User: The target is an SRPBCC family protein from Pseudomonadota.

Target sequence: MTTVNVSETVAASADDVWRIISDFGGVEPNEMIAGCTVDGEGVGAVRTITLNGGGEIIESLESHDNSAQVFSYAIINDCPLPVKNYLSTVKVSDDGNGGATVDWSSTFEAAGAPEDTVVDLIKGVYKGGIARVRSKLGL

Starting nanobody, numbered sequentially: EVQLVESGGGLVQAGGSLRLSCVASGIFSGKYATAWYRQPPGNERDWVATIFPTITLYADSVKGRFTVSRDNAKNTLYLQMNSLEPEDTATYYCWDKKRDIWGQGTLVTVSS

Here is the predicted structure of the unmutated complex.
Amino acid sequence: MTTVNVSETVAASADDVWRIISDFGGVEPNEMIAGCTVDGEGVGAVRTITLNGGGEIIESLESHDNSAQVFSYAIINDCPLPVKNYLSTVKVSDDGNGGATVDWSSTFEAAGAPEDTVVDLIKGVYKGGIARVRSKLGL
Amino acid sequence: EVQLVESGGGLVQAGGSLRLSCVASGIFSGKYATAWYRQPPGNERDWVATIFPTITLYADSVKGRFTVSRDNAKNTLYLQMNSLEPEDTATYYCWDKKRDIWGQGTLVTVSS
């Protein structure tokens, strides 16, 4: 079992960061992603992320707690990424200085590339996601 | 029953180039991660490169010398190997993540 942890601060309140990062269907197109659709709301909602080169990543919202500002999601299909049994947790907390700390972690099995290569890939995805939160906040 | 068939191996002198192919017999899903591995004589199978729809990953030992690509219309995965070294001598295998299947391998021998 492989674990990834990324922790970064964002110069905005925890509530503002949470509102953006906890939007399960808020995945926007980029170089890798062609689009995202979501079916349902709250725990048990399923998002389908379509990749530009083809294939899909289908994820279910496994837990969501607005007061603790934490949610978790899992990949539920045999997806094109070099991972199996992927489960991720995103937690937002007050950094004590008027900003927020985003803790983005996951557990998975690397499949089709060495563990450290897959770890670096996943860390890049999380850092990109946090950078997008900053952009949406005008930071 | 999908099978992966590698070809393009052979004997080449150090500094030379080879291009390997991996073709699926039957239905080949080119939209998922596929990879090249190699097994040097008497050693474990080592990862070489992985391609999925929008990015590629390379082992440090081959980065800058090897290029993986995929032609979805032909259900074919390629490995372009340049600046070959004797340490690249191995049987090269392709692997399909979707079905967790391997090809039979193609032998590459790099002579000094």
């Amino acid at each position: 079992m492989t674990t990834v942890n990324v922790s970064e601060t964002v110069a905005a309140s925890a509530d503002d960061v949470w509102r953006i990062i906890s939007d399960f269907g808020g995945v926007e197109p980029n170089e890798m992603i062609a689009g995202c659709t979501v079916d349902g709301e709250g725990v048990g909602a399923v998002r389908t992320i379509t990749l530009n080169g083809g294939g899909e990543i289908i994820e279910s919202l496994e837990s969501h707690d607005n007061s603790a500002q934490v949610f978790s999601y899992a990949i539920i299909n045999d997806c094109p990424l070099p991972v199996k049994n992927y489960l991720s947790t995103v937690k937002v907390s007050d950094d004590g200085n008027g900003g927020a700390t985003v803790d983005w972690s996951s557990t998975f099995e690397a499949a089709g590339a060495p563990e450290d290569t897959v770890v670096d890939l996943i860390k890049g995805v999380y850092k990109g996601g946090i950078a997008r939160v900053r952009s949406k906040l005008g930071l | 029953e999908v099978q992966l068939v590698e070809s393009g191996g052979g004997l080449v002198q150090a500094g030379g180039s080879l291009r390997l192919s991996c073709v699926a017999s039957g239905i080949f899903s080119g939209k998922y991660a596929t990879a090249w591995y190699r097994q040097p004589p008497g050693n474990e199978r080592d990862w070489v490169a992985t391609i999925f729809p929008t990015i590629t990953l390379y082992a440090d030992s081959v980065k800058g010398r090897f290029t993986v690509s995929r032609d979805n219309a032909k259900n074919t995965l390629y490995l372009q190997m340049n600046s070959l070294e004797p340490e690249d001598t191995a049987t090269y295998y392709c692997w399909d993540k979707k079905r967790d299947i391997w090809g039979q391998g193609t032998l590459v021998t790099v002579s000094s």

Advisor: The structures are computed, and every effect on binding is a judgment from a model's rating of the interface, not a measurement.

User: What happens with Y32R, T50R and K97R together, one in each of the binder's CDRs?

Advisor: The combination is predicted to be deleterious. In the starting design, Y32 rests on target D78, C79 and P80, and T50 hydrogen-bonds to the target's G112 backbone. K97 forms a salt bridge with target D78 and bonds to the nearby backbone. With the arginines, the model cannot place the binder reliably. Their bulk may be the problem, but none can be blamed individually.

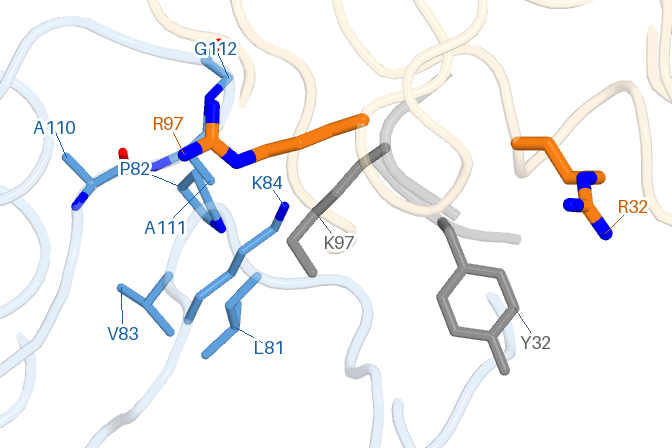
K97R and Y32R, laid onto the earlier pose near target L81 to K84 and A110 to G112, with old side chains gray, new ones orange and the target blue. Here and below, any dashes link polar atoms that lie close in one sampled model; only those that persist from model to model count as bonds in the text.

User: What about T54Q in CDR2?

Advisor: It is predicted to be neutral. Threonine touches target M32 and N52, while the longer glutamine keeps only N52. Binder P53 also loses target G53, and binder I55 loses target L121, so those contacts appear dispensable.

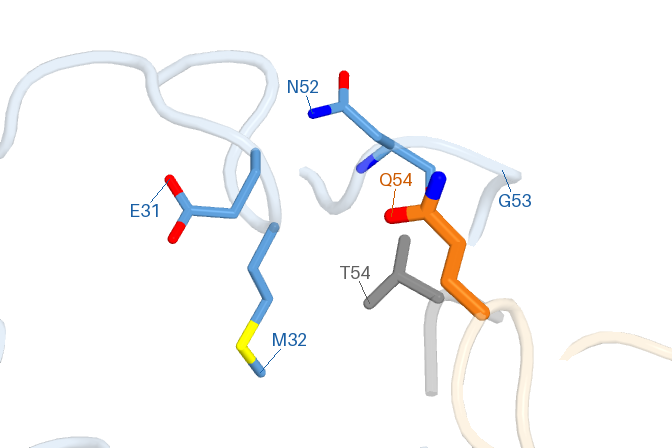
T54Q beside target E31, M32, N52 and G53.

User: And L57I, further along CDR2?

Advisor: This candidate is inferior by the score. Leucine lies against T117 in a target helix, whereas isoleucine yields no dependable pose. The two are equally large, so branching closer to the backbone may spoil the fit.

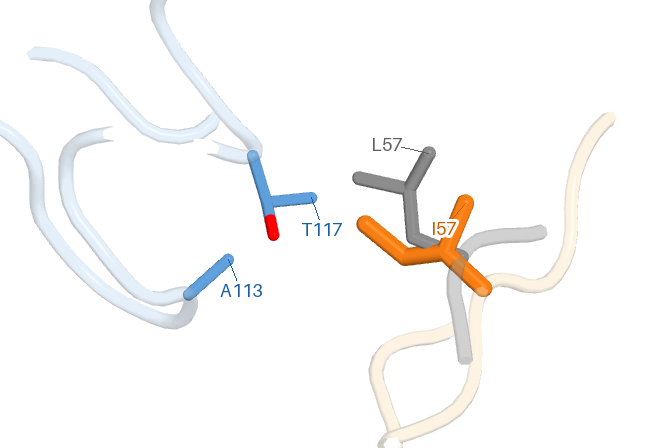
L57I near target A113 and T117.

User: How does W95V in CDR3 fare?

Advisor: It is expected to hurt. Tryptophan covers target G112, and with valine the model finds no convincing complex. Glycine leaves its backbone exposed to a flat ring, and valine is probably too short to substitute.

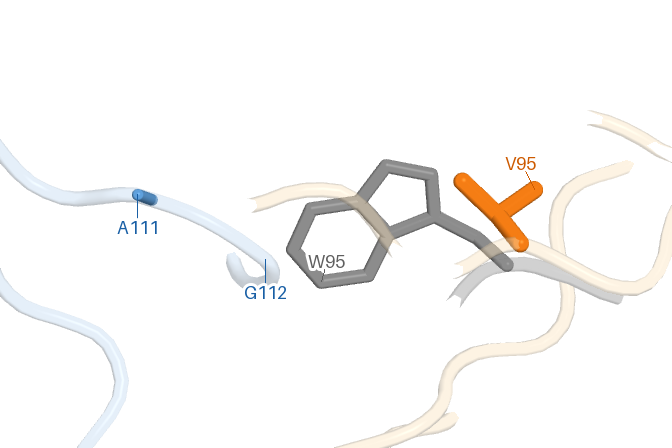
W95V next to target A111 and G112.

User: What does T54V do?

Advisor: No real change in affinity is expected. Valine has nearly threonine's shape and meets the same target residues, M32 and N52, suggesting that the hydroxyl contributes little here.

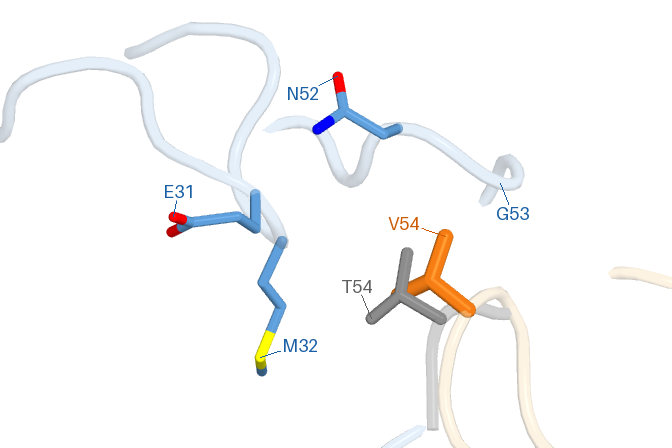
T54V with target E31, M32, N52 and G53.

User: And Y32D alone, in CDR1?

Advisor: The candidate is level with the reference by the score. Aspartate gives up the ring's packing on target D78, C79 and P80 without finding a stable partner, and binder I55 slips off target M32. The ring seems unnecessary, and the starting design remains the reference.

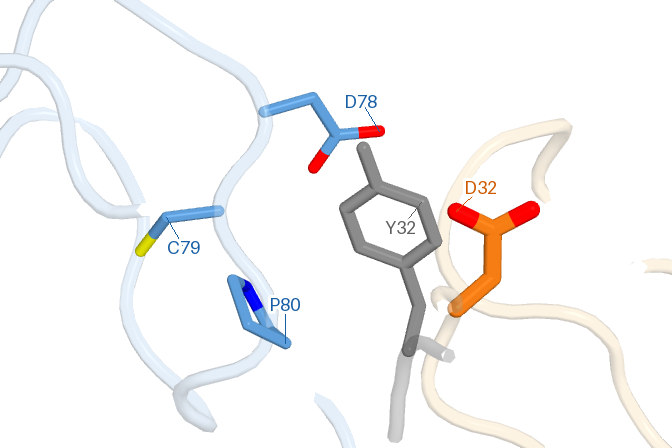
Y32D near target D78, C79 and P80.

User: What about its neighbor, with A33P?

Advisor: That makes the nanobody less likely to bind, by the model. Alanine makes a backbone-to-backbone hydrogen bond with target P80, and the proline version has no trustworthy pose. Proline lacks the amide hydrogen such a bond would use, which is a plausible cause.

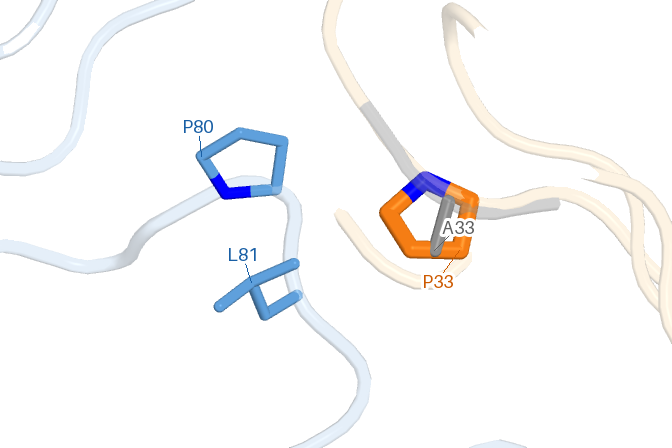
A33P beside target P80 and L81.

User: How about I55D in CDR2?

Advisor: It is expected to enhance affinity greatly, and this candidate becomes the reference. Isoleucine sits against target M32 and L121, while aspartate only grazes L121, and binder T54 loses target N52. The contacts do not explain the gain. A small, charged residue may simply suit this stretch of the loop better.

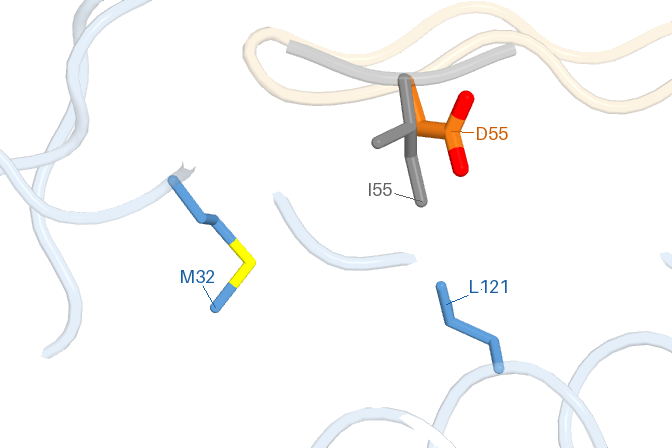
I55D near target M32 and L121.

User: On that background, what do K31S and A33N in CDR1 do together with P53S in CDR2?

Advisor: They are predicted to be beneficial, and all three carry forward. K31 touches target G55, whereas serine has no lasting contact. N33 still bonds to the target's P80 backbone and now packs against that residue too. P53 lies on target G53, G54 and P80, while serine meets L51 and hydrogen-bonds to the G53 backbone.

Meanwhile, binder Y32 shifts from target D78 and C79 to G54, G55 and P80, and binder T54 leaves target M32. Polar groups plausibly suit these exposed loop backbones, but no single substitution can take the credit.

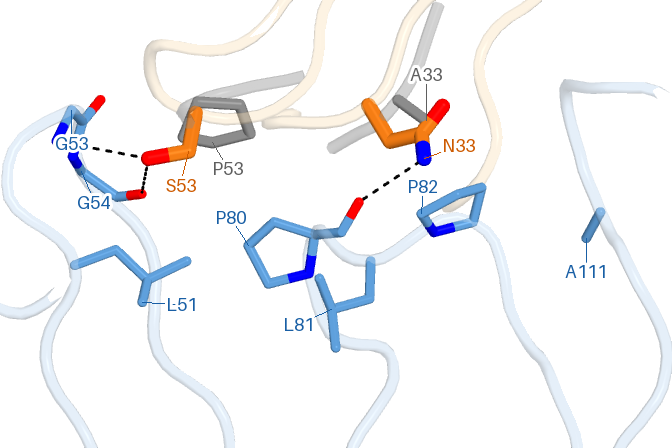
P53S and A33N among target L51, G53, G54, P80, L81, P82 and A111.

User: What about T54S?

Advisor: It is superior by the score and joins the reference. Threonine now rests on target G53, while serine only brushes N52 and G53. Glutamine and valine were neutral in the earlier background, so perhaps a smaller residue lets the loop settle. No added packing accounts for it.

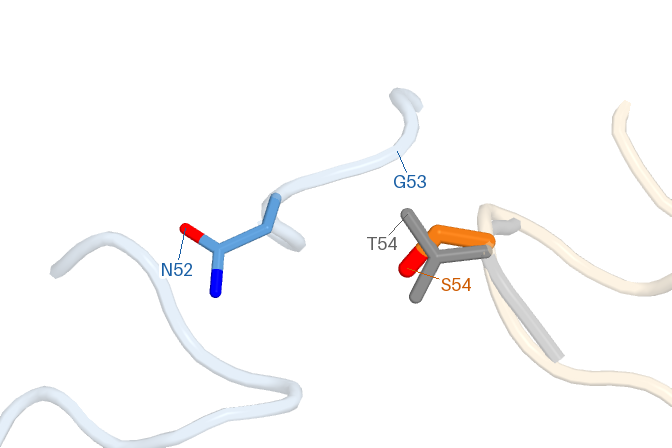
T54S beside target N52 and G53.

User: And S53Q?

Advisor: It is expected to reduce affinity sharply. In the reference, S53 touches target L51 and G53 and hydrogen-bonds to the backbone of G53 and G54. Glutamine keeps the packing but loses the bonds, probably because its polar group sits too far out. New contacts from binder W95 and K97 to target A111, and from K97 to P82, do not compensate.

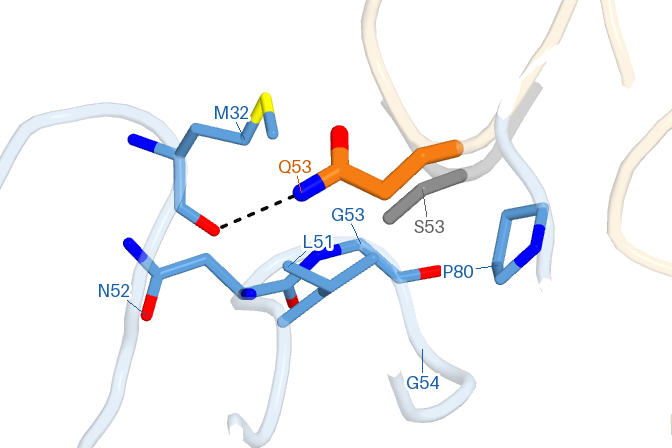
S53Q with target M32, L51, N52, G53, G54 and P80.

User: What does Y32W do?

Advisor: The prediction is neutral. Tryptophan covers target G54, G55 and P80 just as tyrosine does, so the larger ring reaches nothing new.

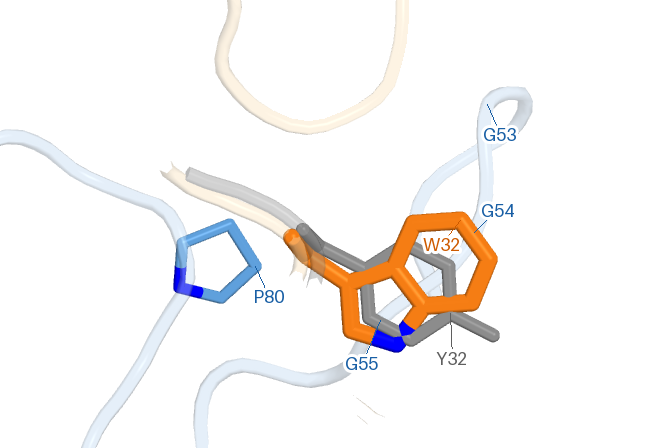
Y32W by target G53, G54, G55 and P80.

User: And S53L?

Advisor: This candidate is far less likely to bind, by the model. Leucine packs against target L51 and P80, but serine's backbone bonds disappear. Binder F52 also loses target P80, while K97 picks up target A111. Together with glutamine, this suggests that the position needs a short hydrogen-bonding side chain.

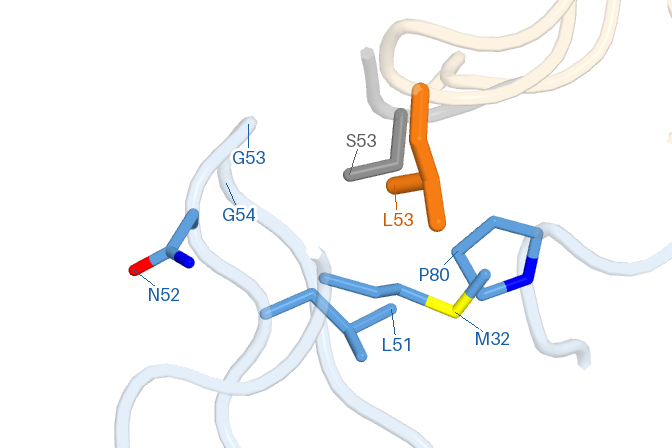
S53L with target M32, L51, N52, G53, G54 and P80.

User: What about combining Y32D, F52Y and K97P across the CDRs?

Advisor: The set is predicted to be strongly deleterious. D32 loses tyrosine's hold on target G54, G55 and P80. Y52 keeps phenylalanine's contacts with target L81, P82 and L121, but not P80. Binder N33 trades its packing on target P80 for a bond to the L81 backbone.

P97 merely touches target A111 and G112, giving up lysine's salt bridge to D78, its bonds to the C79, L81 and V83 backbone, and its packing on K84. That loss is the likeliest cause, especially as Y32D was neutral earlier, but K97P is never tested alone.

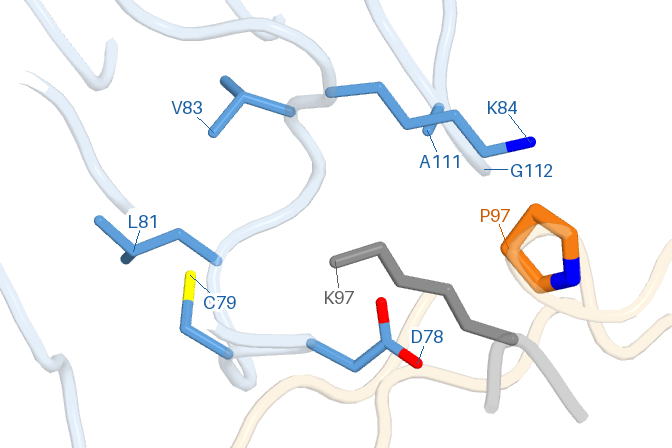
K97P near target D78, C79, L81, V83, K84, A111 and G112.

User: How does Y32E fare?

Advisor: It is expected to neither help nor hurt. Glutamate retains target G55 and P80 but loses G54, while binder W95 gains target A111 and K97 gains P82. This position again appears tolerant, and the reference keeps tyrosine.

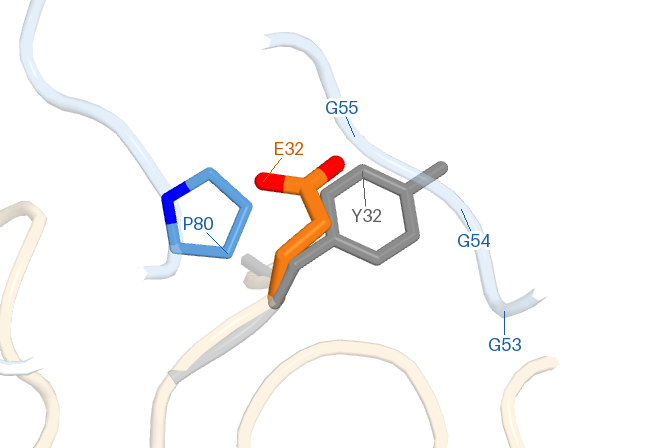
Y32E by target G53, G54, G55 and P80.

User: Which design is best overall, and what does this target want from a binder?

Advisor: The best carries K31S, A33N, P53S, T54S and I55D. It is far superior to the start by the score, and its interface is predicted with confidence.

Final sequence: EVQLVESGGGLVQAGGSLRLSCVASGIFSGSYNTAWYRQPPGNERDWVATIFSSDTLYADSVKGRFTVSRDNAKNTLYLQMNSLEPEDTATYYCWDKKRDIWGQGTLVTVSS

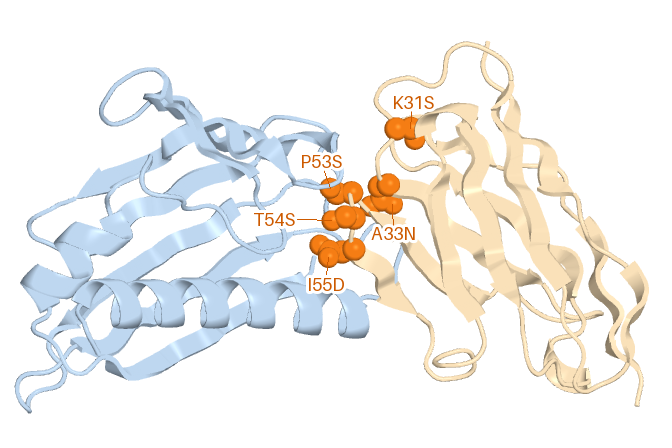
The whole final complex, with the target pale blue, the binder pale orange and side chains that differ from the start as orange spheres.

The predictions favor a binder that hydrogen-bonds to the target's exposed loop backbones. That means a short serine at binder position 53 for target G53 and G54, and asparagine at 33 for target P80. Lysine at 97 bonds along the same loop as N33 and pairs with target D78.

Around target G112, the favored design keeps hydrogen bonds from binder T50 and framework W47, plus the broad ring of W95. Binder F52 supplies hydrophobic packing on target P80 to P82 and L121, and L57 rests on target T117. Serine is preferred at binder 54 and aspartate at 55, although neither makes much contact, while 32 accepts aromatic or acidic residues.

The predictions argue against glutamine or leucine at binder 53, proline at 33, isoleucine at 57 and valine at 95. Replacing T50, F52 or K97 also looks risky, though that evidence comes only from combined substitutions.